Editing an antibody Fv against a Cro/CI family regulator

Charged and polar side chains give up favorable contacts with water when a binder covers them, so a surface rich in them is hard to engage. The site on this target, a Cro/CI family transcriptional regulator from Bacillota, posed that problem: an acidic stretch ran from a helix into a loop, flanked by basic and aromatic residues. All structures and effects described here came from computational prediction, and none was confirmed by experiment.

Target sequence: MYQRIRDLREDNDFTQKFVAEKLSFSSTNYAKIERGEVVLTAEILIKLSALYNVSTDYILGLSDCSQRIKQKIK

Starting Fv: VH: EVQLQQSGTVLARPGASVKMSCEASGYNIADRALHWLKKRPGQGLEWIGTIVLRIGFISYNQRFKGKAKLTAVTSTSTAYMELSSLTNEDSAVYYCTRAIRTGYYPGGFGYWGQGTTLTVSS VL: DIQMTQTTSSLSASLGDRVTISCRASQDIEKDLTWYQQKPDGTVKLLIYYTSNLHSGVPSRFSGSGSGTDYSLTISNLEQEDVANYFCQQRDDYPFTFGGGTKLEIK

Numbering runs sequentially along each chain, without an antibody numbering scheme. Antibody residues are marked heavy or light, and unmarked residues belong to the target. At the start, the heavy chain met the acidic stretch from D7 to D13 and the aromatics F14, F18 and Y52, while light CDR3 reached D13, T15, K17 and F18. Each round edited the current lead and was compared with it.

Round 1 combined heavy I55S in CDR2 with heavy A99S in CDR3. The isoleucine had rested against F14 and Y52, and the alanine had grazed D13. The modelled interface improved, and this design became the current lead. Heavy S55 hydrogen-bonded to N12 while staying against Y52, and heavy S99 hydrogen-bonded to D13, although heavy Y104 lost a backbone bond to R6. Small hydroxyls probably suited these polar partners, but their separate contributions were unresolved.

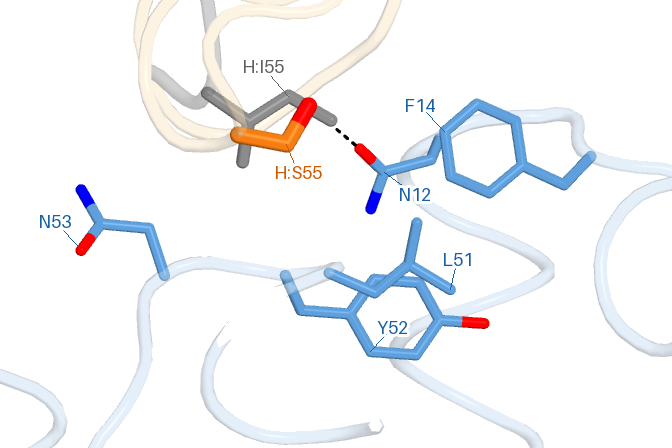
Heavy I55S near N12, F14 and Y52, with the old side chain gray, the new one orange and target residues blue. Each close-up shows one of several predicted models, with close polar atoms joined by dashes; the description keeps to bonds found in a majority of the models.

Round 2 made heavy G103Y and Y104E in CDR3, where the glycine backbone had bonded to Q3 and E10 and the tyrosine had lain against R6. The pair was predicted to be neutral and was not kept. Heavy Y103 formed a backbone bond to R6, heavy E104 hardly reached that arginine, and heavy T102 lost its bonds to E10. The loop seemed to trade contacts without net gain.

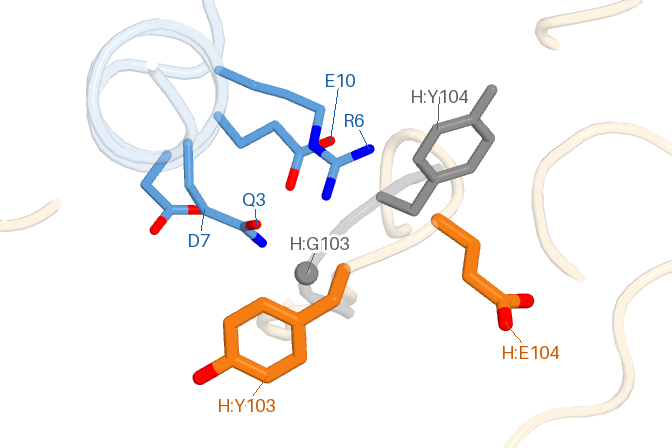
Heavy G103Y and Y104E with Q3, R6, D7 and E10.

In round 3, light Y94L replaced a CDR3 tyrosine that touched F18 and hydrogen-bonded to the D13 backbone. The design ranked about level, so the tyrosine stayed. The leucine made no stable contact and heavy F57 left F18, while heavy Y104 gained a backbone bond to E10. The tyrosine's contacts were apparently dispensable or compensated.

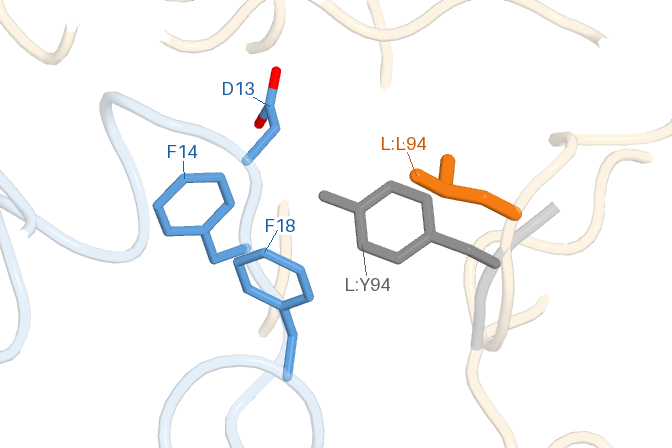
Light Y94L beside D13, F14 and F18.

Round 4 tested light D93G, removing a CDR3 aspartate that only brushed T15. This was predicted to be beneficial and was carried forward. The glycine had no persistent target contact, and heavy G103 lost its bond to Q3, so contacts did not explain the gain. Extra loop flexibility or less negative charge near an acidic site may have helped.

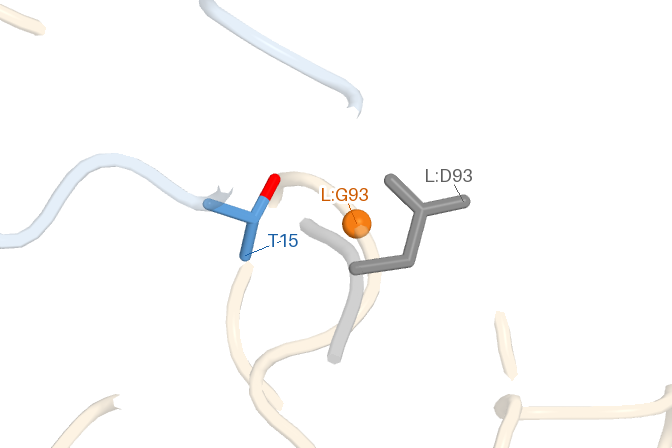
Light D93G near T15.

Round 5 paired heavy R54F with heavy F57V in CDR2. The arginine had touched V54 and made a backbone hydrogen bond with N53, and the phenylalanine had contacted F14 and F18. The design ranked far lower and was dropped. Heavy F54 kept the N53 bond and spread over L8, D11, N12 and Y52, while heavy V57 reached only F14. Replacing a positive charge with a ring beside D11, shrinking the aromatic contact, or both could have been responsible.

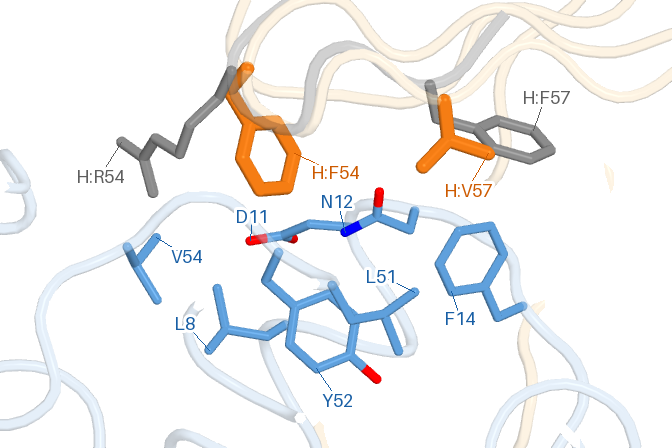
Heavy R54F and F57V with L8, D11, N12, F14, Y52 and V54.

Round 6 introduced heavy Y105E at a CDR3 position that had scarcely met E10. Predicted binding was essentially unchanged, and the current lead stood. The glutamate formed a salt bridge with R9, contacted T15 and Q16, and bonded to the Q16 backbone. The cost of stripping water from the carboxylate may have cancelled these additions.

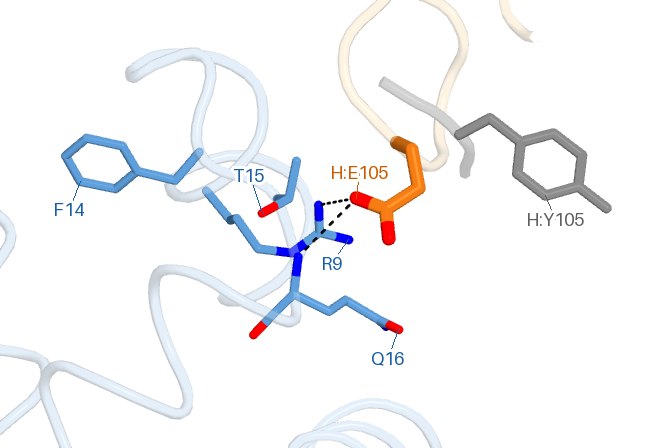
Heavy Y105E among R9, F14, T15 and Q16.

Round 7 applied heavy S55I and S99A, restoring the original residues in place of the serines bonded to N12 and D13. The modelled interface deteriorated sharply, and the serines were retained. The isoleucine returned to F14 and Y52, both serine hydrogen bonds disappeared, and heavy R54 left V54. This supported the value of the serine pair without separating its members.

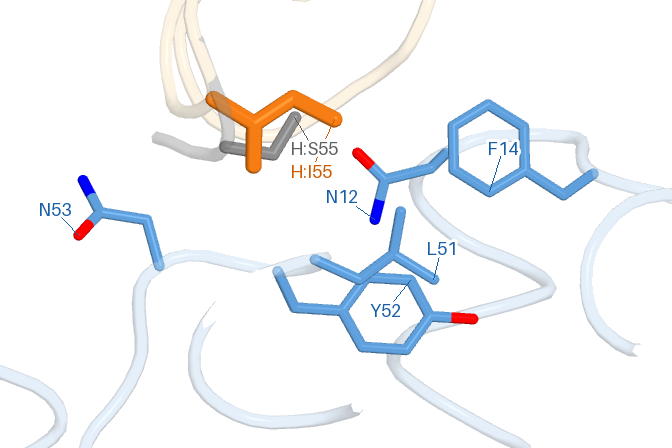
Heavy S55I with N12, F14, L51, Y52 and N53.

Round 8 brought together heavy R32W in CDR1 and heavy S55A. The arginine had formed a salt bridge with D11, and the serine had engaged N12 and Y52. The pair was predicted to impair binding and was discarded. The tryptophan still lay against D11 but offered no countercharge, and the alanine only skimmed N12, L51 and Y52. Either lost polar interaction could have accounted for the decline.

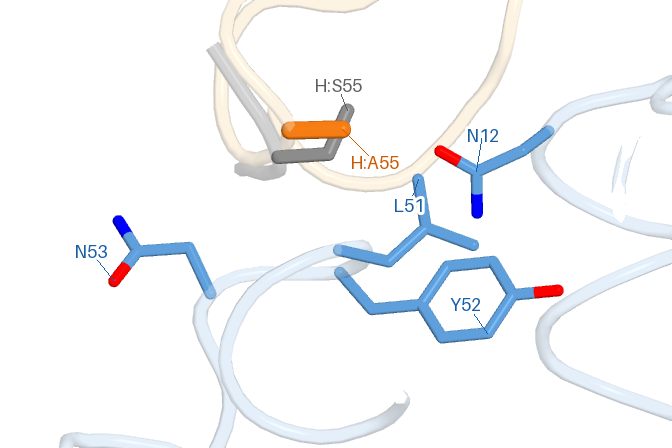
Heavy S55A next to N12, L51, Y52 and N53.

In round 9, heavy P106D in CDR3 accompanied light D32N in CDR1. The proline had no lasting target contact, and the aspartate had marginal contact with T15. The result was inferior by the score and was set aside. Heavy D106 formed a salt bridge with R9, light N32 made no stable contact, and heavy R54 again left V54. As in round 6, pairing an acid with R9 brought no net benefit, though either edit might have caused the loss.

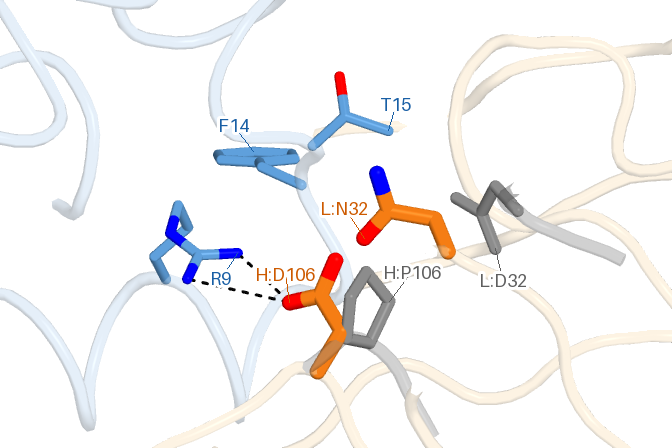
Heavy P106D and light D32N with R9, F14 and T15.

Round 10 combined heavy Y104E with light R91G in CDR3, replacing a tyrosine against R6 and an arginine salt-bridged to D13. The design ranked lower and was not adopted. The glutamate barely reached E10, and the glycine barely reached T15. Since heavy Y104E had been part of a neutral pair earlier, the missing D13 salt bridge was the likelier cause, although the backgrounds differed.

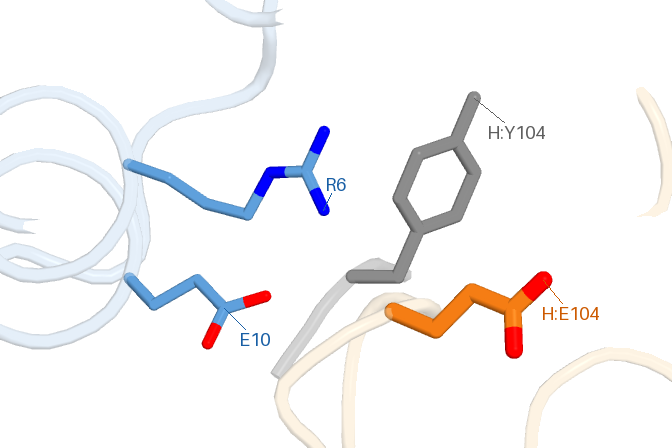
Heavy Y104E near R6 and E10.

Round 11 made heavy D31N in CDR1 and heavy P106T. The aspartate had sat at the fringe of D11, and the proline had made no steady contact. Together they were predicted to improve binding, giving a new current lead. Heavy N31 remained peripheral, heavy T106 settled against T15, and light E30 gained a salt bridge with K17. Less repulsion near D11 and the added contacts were plausible reasons, but neither edit was tested alone.

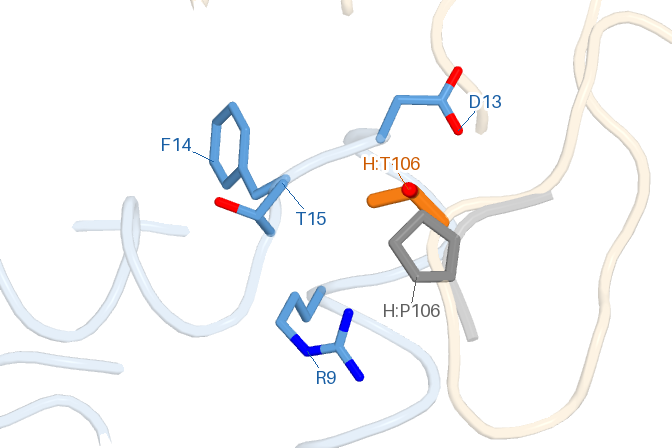
Heavy P106T with R9, D13, F14 and T15.

Round 12 tried heavy F57Y, adding a hydroxyl to the ring that lay against F14 and F18. The edit was predicted to be deleterious, so phenylalanine stayed. The tyrosine kept both aromatic contacts, but heavy A33 lost contact with D13. The hydroxyl may have fitted poorly in this nonpolar patch or shifted the docking slightly.

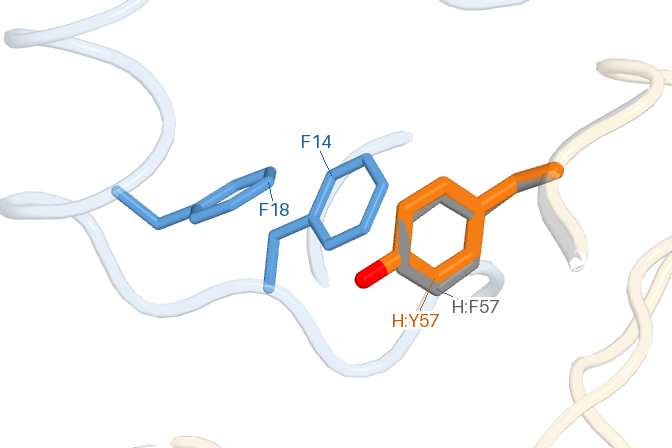
Heavy F57Y against F14 and F18.

In round 13, heavy S99L replaced the serine hydrogen-bonded to D13. The design was far inferior by the score and was rejected. The leucine pressed against D13, light R91 lost its salt bridge there, and heavy Y104 lost a backbone bond to E10. A new salt bridge from heavy R101 to E10 did not compensate. Nonpolar bulk probably crowded D13 and deprived it of polar partners.

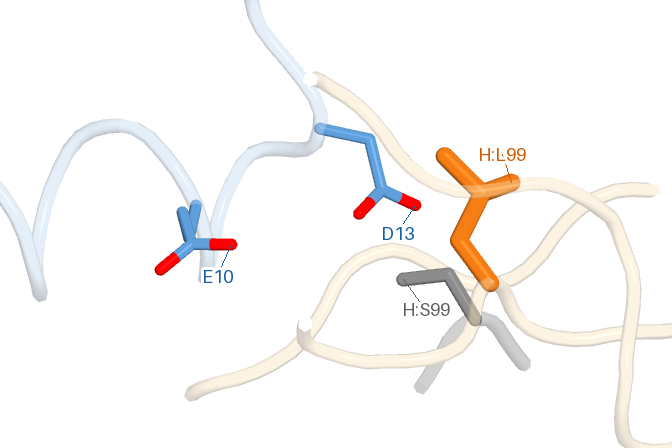
Heavy S99L with E10 and D13.

Round 14 joined heavy A33L in CDR1 with heavy T102Y in CDR3. The alanine had bonded backbone to backbone with D11 and touched N12 and D13, while the threonine had hydrogen-bonded to E10. The design ranked far lower and was abandoned. No reliable binding arrangement was predicted, so new contacts could not be assigned. One or both larger side chains may have prevented a close approach.

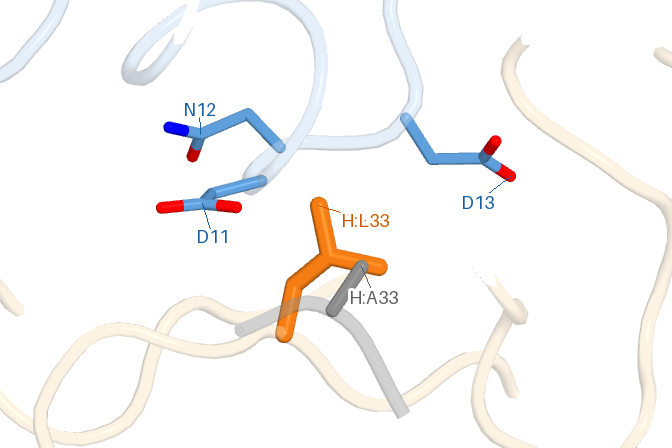
Heavy A33L with D11, N12 and D13.

Round 15 made heavy R54S and light D92Y in light CDR3. The arginine had by then acquired a salt bridge with D11 alongside its N53 and V54 contacts, and the aspartate had been paired with K17. The pair was predicted to be strongly deleterious and was not kept. Heavy S54 retained only the N53 backbone bond, light Y92 merely leaned on K17, and light E30 also lost its bridge to that lysine. Lost charge pairing on both chains was the likely cause.

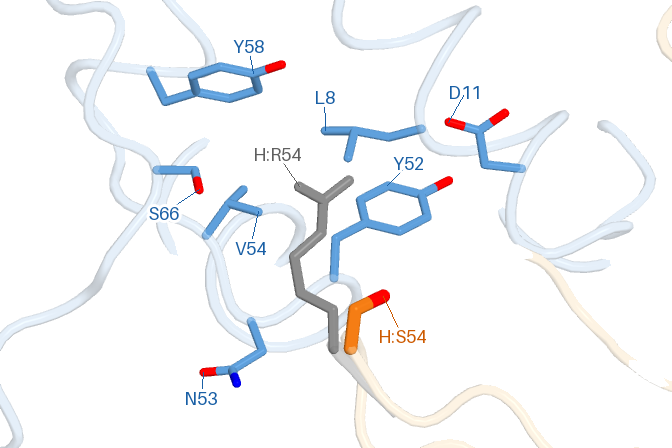
Heavy R54S with D11, Y52, N53 and V54.

The best design overall came from round 11 and carried heavy D31N, I55S, A99S and P106T with light D93G. It ranked far higher than the starting Fv, and its interface was predicted with confidence.

Final Fv: VH: EVQLQQSGTVLARPGASVKMSCEASGYNIANRALHWLKKRPGQGLEWIGTIVLRSGFISYNQRFKGKAKLTAVTSTSTAYMELSSLTNEDSAVYYCTRSIRTGYYTGGFGYWGQGTTLTVSS VL: DIQMTQTTSSLSASLGDRVTISCRASQDIEKDLTWYQQKPDGTVKLLIYYTSNLHSGVPSRFSGSGSGTDYSLTISNLEQEDVANYFCQQRDGYPFTFGGGTKLEIK

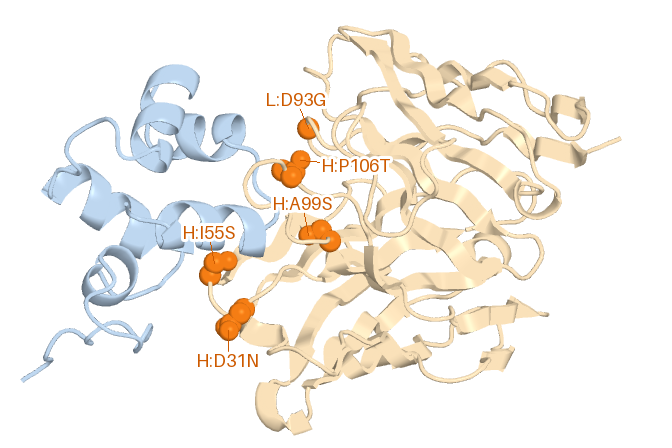
The final complex, with the target pale blue, the binder pale orange and side chains that differ from the start as orange spheres.

The predictions favored close polar pairing along the acidic stretch. Arginines at heavy 32, 54 and 101 met D11, with heavy R101 also reaching D7, while heavy H35, heavy S99 and light R91 surrounded D13. Heavy S55 served N12, heavy T102 and the following backbone held E10, and light E30 and D92 answered K17. The F14 and F18 patch favored phenylalanine at heavy 57 over tyrosine. Much of this rested on paired edits or unedited contacts, leaving individual contributions uncertain. The models argued against nonpolar bulk at heavy 99, enlarging heavy 33 and 102 together, and removing the charges paired with D11, D13 or K17, and they showed no net reward for adding acids aimed at R9.